ZnuC is the ATP-binding protein of a zinc ABC transporter, and the version used here came from Actinomycetes. The site on it combined a helical surface with neighboring loops, one of which bore adjacent tryptophans. The binder was a nanobody of 124 residues.

Target sequence: MTSSETPVLGLSGAAFGYDGNPVVSGVDLTVSRGEVVAVLGPNGSGKTTLVTGLLGLSEHLGGQVEILGTPLARLTDRTRLGYVPQRHTLGGGVRSTVSEVVATGLLASRPWWRPAGHTDRAAVERALDAVGLADRARFDVATLSGGQQRRVLIARALVAGPEVIVMDEPTAGVDRASQGVLAGVLQRLGRGGTTMLVVTHELAALRGVVDRIVEIDTGHVTFDGTPQAYADHQGEQARSVGRGAA

Starting nanobody: QVQLVESVGGLVQPGDSLRLSCAASGPTSGIVRMAWFRQVPGKEREFVSHINLLGSTRYADSVEGRFTISRDSAKRTVYLQMNTLAPEDTAAYYCAALVLEGDEYYLFGEYNSWGQGTLVTVSS

Here is the predicted structure of the unmutated complex.
Amino acid sequence: MTSSETPVLGLSGAAFGYDGNPVVSGVDLTVSRGEVVAVLGPNGSGKTTLVTGLLGLSEHLGGQVEILGTPLARLTDRTRLGYVPQRHTLGGGVRSTVSEVVATGLLASRPWWRPAGHTDRAAVERALDAVGLADRARFDVATLSGGQQRRVLIARALVAGPEVIVMDEPTAGVDRASQGVLAGVLQRLGRGGTTMLVVTHELAALRGVVDRIVEIDTGHVTFDGTPQAYADHQGEQARSVGRGAA
Amino acid sequence: QVQLVESVGGLVQPGDSLRLSCAASGPTSGIVRMAWFRQVPGKEREFVSHINLLGSTRYADSVEGRFTISRDSAKRTVYLQMNTLAPEDTAAYYCAALVLEGDEYYLFGEYNSWGQGTLVTVSS
Repeated sequence: MTSSETPVLGLSGAAFGYDGNPVVSGVDLTVSRGEVVAVLGPNGSGKTTLVTGLLGLSEHLGGQVEILGTPLARLTDRTRLGYVPQRHTLGGGVRSTVSEVVATGLLASRPWWRPAGHTDRAAVERALDAVGLADRARFDVATLSGGQQRRVLIARALVAGPEVIVMDEPTAGVDRASQGVLAGVLQRLGRGGTTMLVVTHELAALRGVVDRIVEIDTGHVTFDGTPQAYADHQGEQARSVGRGAA
Repeated sequence: QVQLVESVGGLVQPGDSLRLSCAASGPTSGIVRMAWFRQVPGKEREFVSHINLLGSTRYADSVEGRFTISRDSAKRTVYLQMNTLAPEDTAAYYCAALVLEGDEYYLFGEYNSWGQGTLVTVSS
């Protein structure tokens, strides 16, 4: 894991945006295998545009973006990047089982007319087990709680064995008890070696889960360091603000 | 954009068998489930059977044990084998697909590709 490692995700001077206009720019970010990185920022900071840029959904306007040393534009195996969206529609119109939803994560490498083998079914089972939903595989996904549905989306992102999973606000809109369960799932995944990039505007639910914090404000990286370094950074800011009292 | 074409149905006698096929064309890589529905004129369309991308099948209670859905990957075709047909099976049969589309990563919506339907008549 030392001198021979290529970063899972490498951004050098990266810029993303829309209609040729950068929303986030000058991004230098290296994510190592097994690292859990929180991308922190207020709404409107550019963090979502960074996520969508990595997914190819916003424009790559500058710099280099690589997954395991492969430029994003040349990436042919889309299963190498897993995605957990903030918004989802589970339980609309058509009834779907949990295992069926998770199996859609295989479509990039296993389209409909390439029949699923027992390896694919085993991957679905392992993904559900990893998120604590193995006993719910045949349930109608619409009958699950919002927190459980979020874990189904995480399993879907895991199922193809991606090199990195990008999560957009995974704790937003989830009650505190369910946030605890979710944080436990993420912690186990991280300890098991899963590489994760977690985009959020708040860290409280993710304490003890993340290895590193990257803060984005007004389209630029403003902090990159350990959780301890971030806590020290915030402590310095609080002491500076407090000096004006008399 | 996924196009579905059902085989010709027919007029059959009670107790007969008939196999319907549904050929899929166009951008089929996003299909996660294919299904058969049926509709008697003046009534609501009802579910008959589906097969999903894992090969798991489901049947309406009224046809379970008599109908079988299957998939032929090489021909890009889904079949409905209908055995022991009865007059109450008389209907227009429709093939449908649930296709995941786009870069929004939404999960399941409604069936969004439909065949034109084919009439099966079981004499009374």

Nothing was measured in the laboratory: every structure and every effect on binding was a model's prediction. Numbering ran sequentially along each chain, with no antibody scheme. Each mutant was made from the best design so far and compared with it. Replaced residues always belonged to the binder, and the partners they touched to the target.

The first mutant carried I31S in CDR1, where the isoleucine had rested against the target's Trp112. The predicted effect on binding was strongly unfavorable, and Ile31 stayed. Serine still reached Trp112, but the binder's Met34 and Arg71 lost touch with Trp113. A small polar side chain was probably poor cover for a broad indole ring.

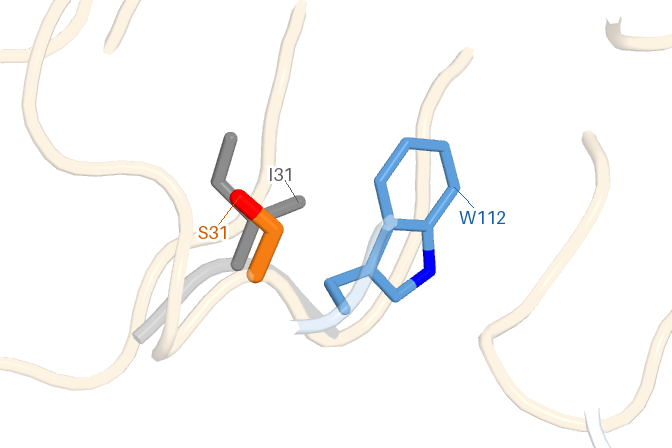
I31S beside the target's Trp112, with the old side chain in gray, the new one in orange and target residues in blue. Dashes in these pictures mark polar contacts in a single prediction; the text goes by what most predictions agree on, which may be fewer bonds.

R33K and M34V were made together in CDR1. Arg33 had formed a salt bridge with the target's Glu100 and hydrogen bonds with Ser96 and the backbone of Arg95, while Met34 had lain against Trp112 and Trp113. Following these replacements, the complex was predicted to be more stable, and both were carried forward. Lysine kept the salt bridge and the backbone bond and also leaned on Glu100. Valine touched only Trp112, whose backbone gained a hydrogen bond to that of the binder's Ser29. The shorter side chains may have let the loop settle more closely, though neither could be credited alone.

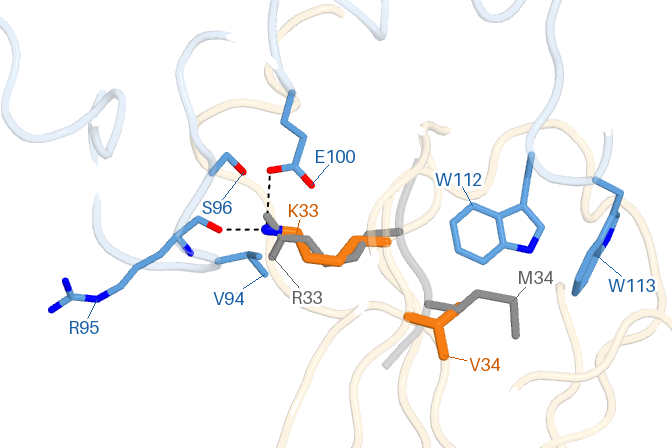
R33K and M34V with the target's Val94, Arg95, Ser96, Glu100, Trp112 and Trp113.

L98S altered a CDR3 leucine that had only grazed the target's Val94. Predicted affinity worsened sharply, and the mutant was set aside. The serine had no lasting partner on the target. So faint a lost contact hardly explained the result; the leucine may instead have supported the binder's own loop.

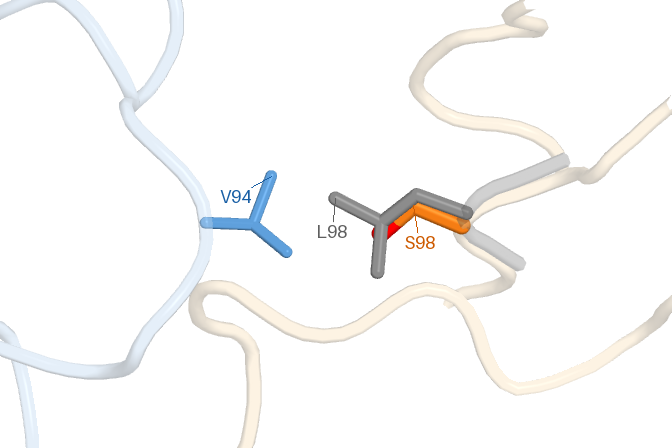
L98S near the target's Val94.

F108P and Y111L came next, both in CDR3. Phe108 had lain against the target's Leu90 and Gly91, and Tyr111 against Val94. The computed effect on binding was about neutral, so neither was adopted. Proline merely brushed Gly91, leucine maintained the contact with Val94, and the binder's Tyr105 gained contacts with the target's Leu55 and Arg156. Those gains may have offset what the phenyl ring had supplied.

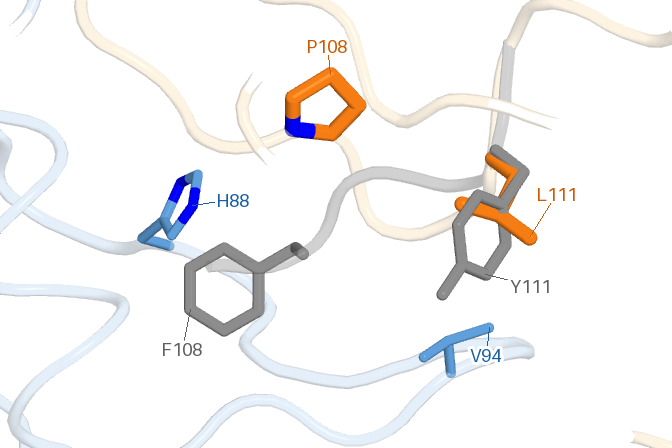
F108P and Y111L with the target's His88 and Val94, the old binder laid onto the new pose.

L53S changed a CDR2 leucine that had been surrounded by the target's Glu100, Ala103, Thr104, Leu107 and Trp112. The modelled complex was far less stable, and the replacement was dropped. No reliable binding arrangement emerged, so new contacts could not be read. Leucine had probably supplied a close nonpolar fit between the helix and the tryptophan that serine could not reproduce.

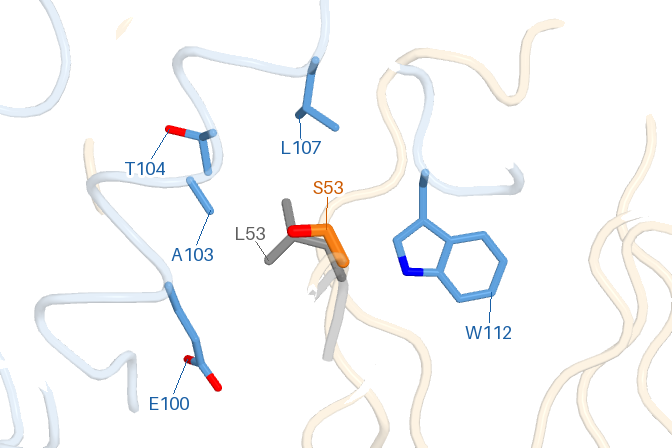
L53S among the target's Glu100, Ala103, Thr104, Leu107 and Trp112.

V32I added a methylene group to a CDR1 residue that had touched the target's Glu100 and Thr104. Affinity was predicted to worsen, and valine remained. Isoleucine held on to Thr104 but not Glu100, which suggested that even a modest enlargement fitted less well against the helix.

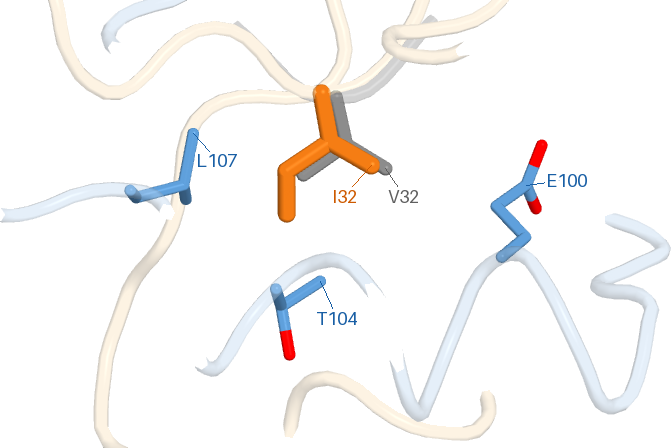
V32I with the target's Glu100, Thr104 and Leu107.

L54W in CDR2 was paired with E104L in CDR3. Leu54 had contacted the target's Ser99 and Ala103 and made a hydrogen bond from its backbone to Arg121; Glu104 had only skimmed Tyr83 and Arg156. The predicted effect was strongly unfavorable for binding, and both were discarded. Tryptophan added a hydrogen bond to Ser99 and spread onto Ala116, Asp120, Arg121 and Val124, while the new leucine remained marginal. However, the binder's Ser29 lost its bond to Trp112, and its Val32 and Leu53 left Glu100. The bulky ring may have displaced its neighbors, although the lost negative charge could also have mattered.

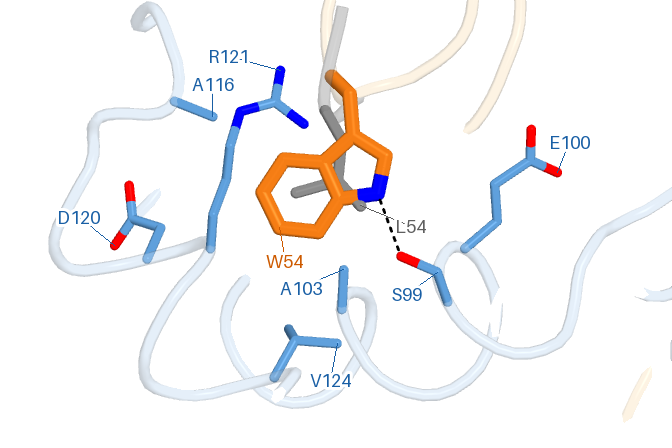
L54W with the target's Ser99, Glu100, Ala103, Ala116, Asp120, Arg121 and Val124.

Another mutant combined L53Y with Y111H. Leu53 had sat between the target's helix and Trp112, and Tyr111 had covered Val94. Following the pair, the computed complex was much less stable, and neither was kept. The binder could not be placed with any certainty. Tyrosine may have been too large for a space suited to leucine, but the histidine's share was unknown.

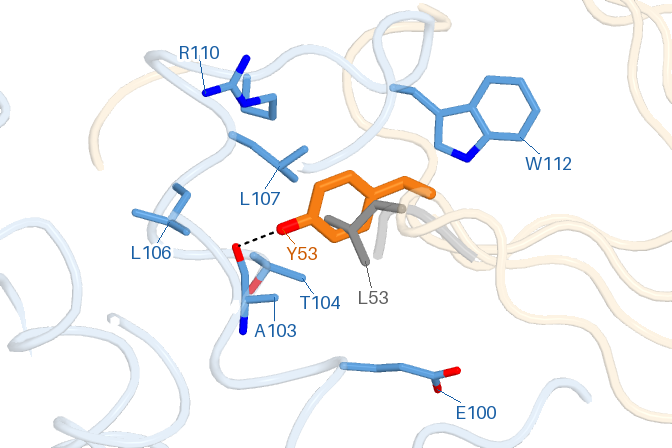
L53Y with the target's Glu100, Ala103, Thr104, Leu106, Leu107, Arg110 and Trp112.

L54N substituted an amide for the leucine that had touched the target's Ser99, Ala103 and Arg121. Predicted affinity fell steeply, and Leu54 was retained. Asparagine contacted only Ala103, and the backbone bond to Arg121 disappeared. Much as in the tryptophan mutant, the binder's Ser29, Val32 and Leu53 also lost contacts. The position seemed to need both the size and the nonpolar character of leucine.

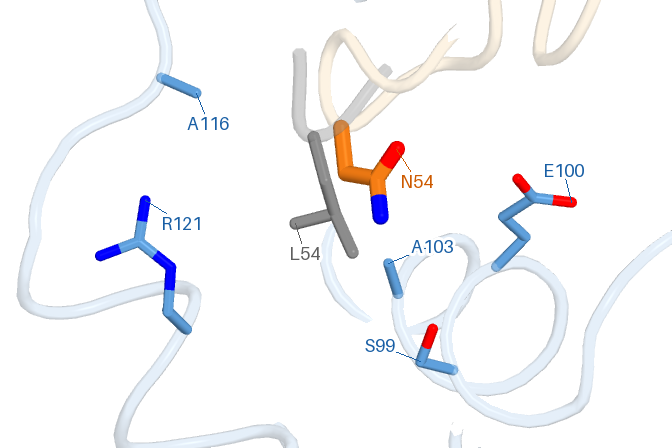
L54N with the target's Ser99, Glu100, Ala103, Ala116 and Arg121.

L107N put the same amide in CDR3, where the binder's leucine had lain against the target's His88 and Leu153. The predicted effect was favorable for binding, and this mutant became the best design so far. Asparagine itself only brushed Thr89. Elsewhere, the binder's Val32 gained contact with the target's Leu107 and a hydrogen bond from its backbone to Trp112, and Asn52 bonded to Glu100, although some other contacts lapsed. The benefit probably came from a resettling of the interface more than from the asparagine's own contact.

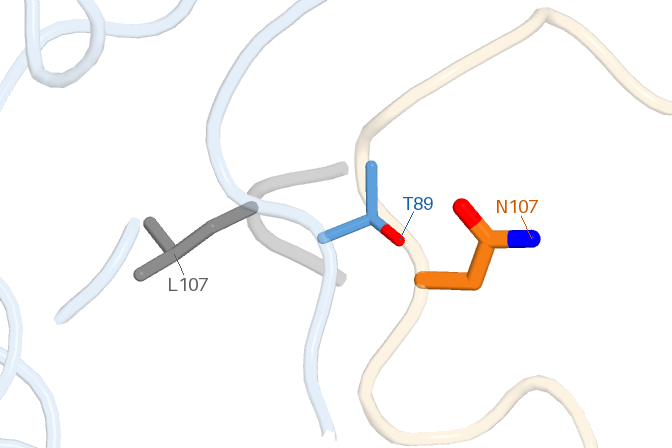
L107N near the target's Thr89, the old binder laid onto the new pose.

F108L removed a ring that by then lay against the target's Leu90, Val101, Thr104 and Arg156, with a hydrogen bond joining its backbone to that of Thr89. The modelled complex became less stable, so phenylalanine stayed. Leucine touched only Val101, and the backbone bond was gone. In this arrangement a flat ring apparently spanned the site better, though the earlier proline mutant, in a different background and with a second replacement, had managed without one.

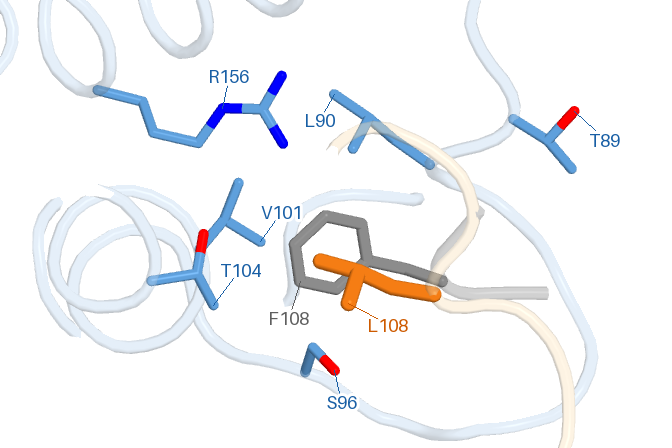
F108L with the target's Thr89, Leu90, Ser96, Val101, Thr104 and Arg156.

H50Y in CDR2 was tested with L100V in CDR3. His50 had scarcely reached the target's Arg95, and the binder's Leu100 had rested on Thr104. Computed affinity worsened, and both were rejected. Tyrosine made only glancing contact with Thr97 and Glu100, valine had no stable partner, and the binder's Val32 lost its hold on the target's Leu107 and Trp112. Valine may have been too short to reach the helix, but the two effects could not be separated.

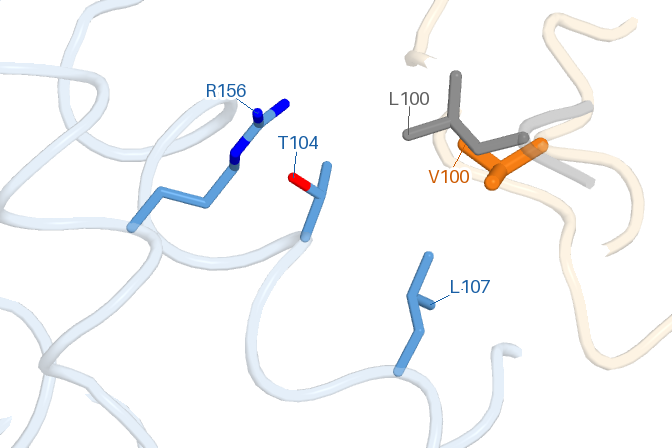
L100V with the target's Thr104, Leu107 and Arg156.

N52S shortened a CDR2 residue that had both touched and hydrogen-bonded to the target's Glu100. The effect on binding was predicted to be favorable, and the replacement was carried forward. Serine kept the contact without the bond, while the binder's His50 now bonded to Glu100. The binder's Leu53 left Glu100 and Ala103 for the target's Leu107, and Leu54 reached Ala116. A smaller residue probably left room for its neighbors to gather around the carboxylate.

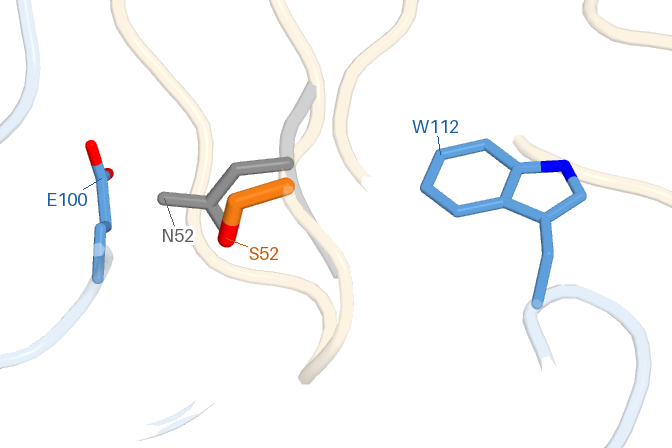
N52S with the target's Glu100 and Trp112.

F108H exchanged one ring for another at the position touching the target's Thr89, Leu90, Val101, Thr104 and Arg156. The complex was predicted to be about equally stable, and Phe108 remained. Histidine preserved contact with Leu90, Val101 and Thr104 and formed a hydrogen bond to Arg156, but the backbone bond to Thr89 was lost, as was the hold of the binder's Tyr105 on Arg156. The flat imidazole seemed to stand in for phenylalanine better than leucine had.

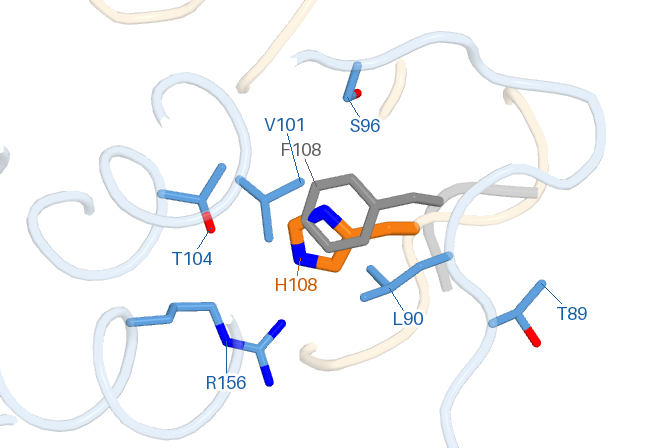
F108H with the target's Thr89, Leu90, Ser96, Val101, Thr104 and Arg156.

Y105S trimmed a CDR3 tyrosine that had leaned on the target's Arg156 and hydrogen-bonded to it through the binder's backbone. Predicted affinity was essentially maintained, and the best design so far was unchanged. Serine kept the backbone bond, which suggested that the ring had contributed little.

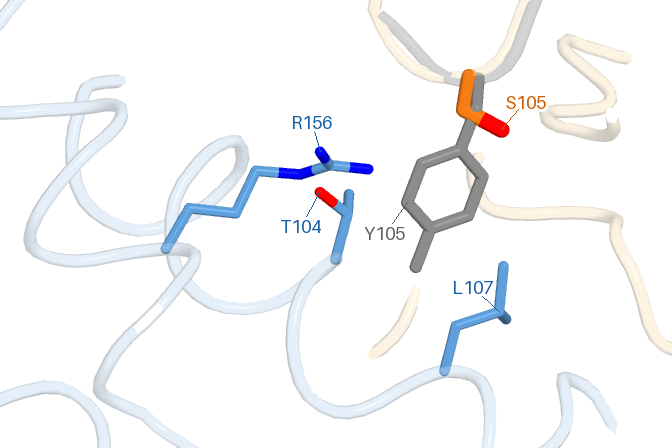
Y105S with the target's Thr104, Leu107 and Arg156.

S52R placed a positive charge where the serine had touched the target's Glu100. The computed effect was strongly unfavorable for binding, and serine was kept. Arginine did form a salt bridge with Glu100, but the binder's His50 and Ser56 lost their hydrogen bonds to that residue, and its Arg58 parted from the target's Arg95. The long side chain probably crowded out the glutamate's existing partners, consistent with the earlier benefit of shortening this position.

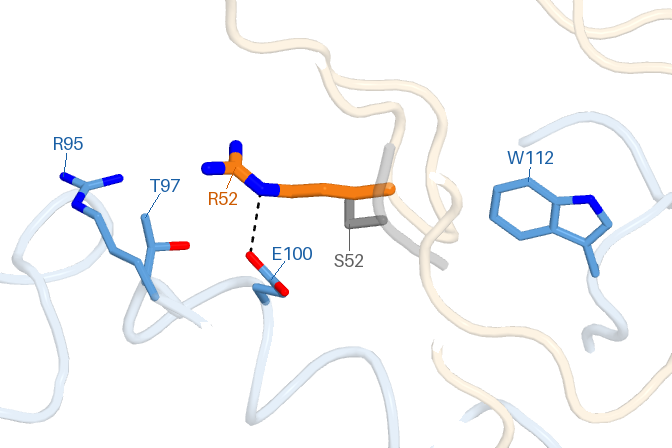
S52R with the target's Arg95, Thr97, Glu100 and Trp112.

L54W was then combined with N107R. Leu54 now touched the target's Ala103, Leu106, Arg110, Ala116 and Asp120, while Asn107 lay just within reach of Thr89. Following these replacements, the modelled complex was less stable, and neither was adopted. Tryptophan traded Arg110 for Arg121 and Val124, and arginine still only grazed Thr89. The binder's His50 lost its bond to Glu100, and its Arg71 left Trp113. The large ring may again have disturbed its neighbors, though it was never tested alone.

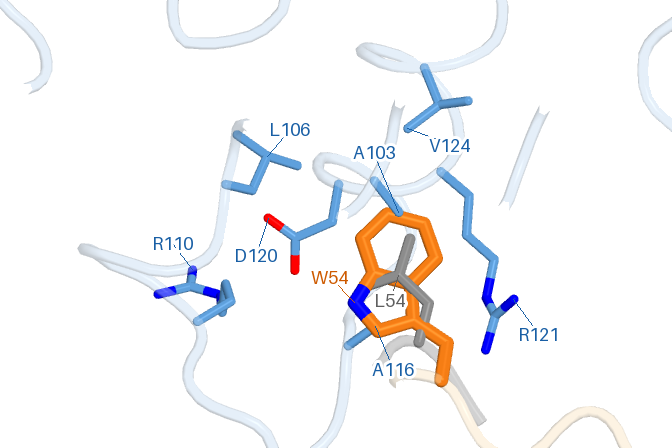
L54W with the target's Ala103, Leu106, Arg110, Ala116, Asp120, Arg121 and Val124.

The best design overall carried R33K, M34V, N52S and L107N. It was predicted to bind far better than the starting nanobody, and its interface was modelled with confidence.

Final nanobody: QVQLVESVGGLVQPGDSLRLSCAASGPTSGIVKVAWFRQVPGKEREFVSHISLLGSTRYADSVEGRFTISRDSAKRTVYLQMNTLAPEDTAAYYCAALVLEGDEYYNFGEYNSWGQGTLVTVSS

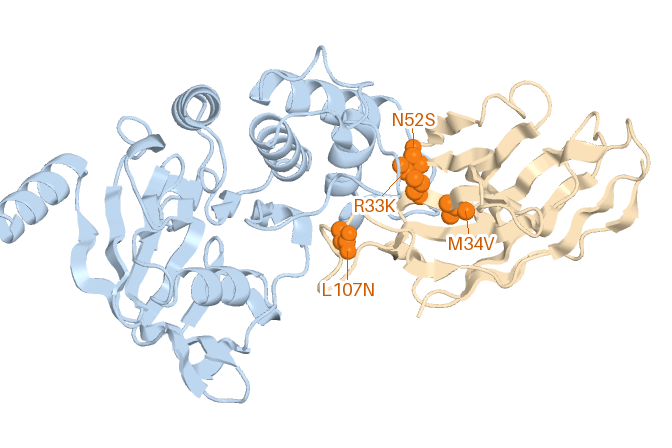
The whole final complex, with the target in pale blue, the binder in pale orange and the side chains that differ from the start as orange spheres.

The predictions favored a binder that enclosed the target's Trp112 with aliphatic side chains at positions 31, 34, 51 and 53, while its Thr28, Arg71, Ser73 and Arg76 held Trp113. Against the target's helical surface they favored a close nonpolar fit, with valine at binder position 32 and leucine at 53 and 54. The target's Glu100 was best served by a salt bridge from Lys33 and hydrogen bonds from His50 and Ser56, with a small serine at position 52.

In the binder's CDR3, the preferred features were leucine at 98, asparagine at 107 and a flat ring at 108, either phenylalanine or histidine, while the ring at 105 appeared dispensable. The predictions argued against small polar residues at 31, 53, 54 and 98 and against extra bulk at 32 and 52. Large aromatics at 53 and 54 were also disfavored, although they were seen only in paired replacements. A new salt bridge or a wider contact did not improve predicted binding when the neighboring residues gave up their own interactions.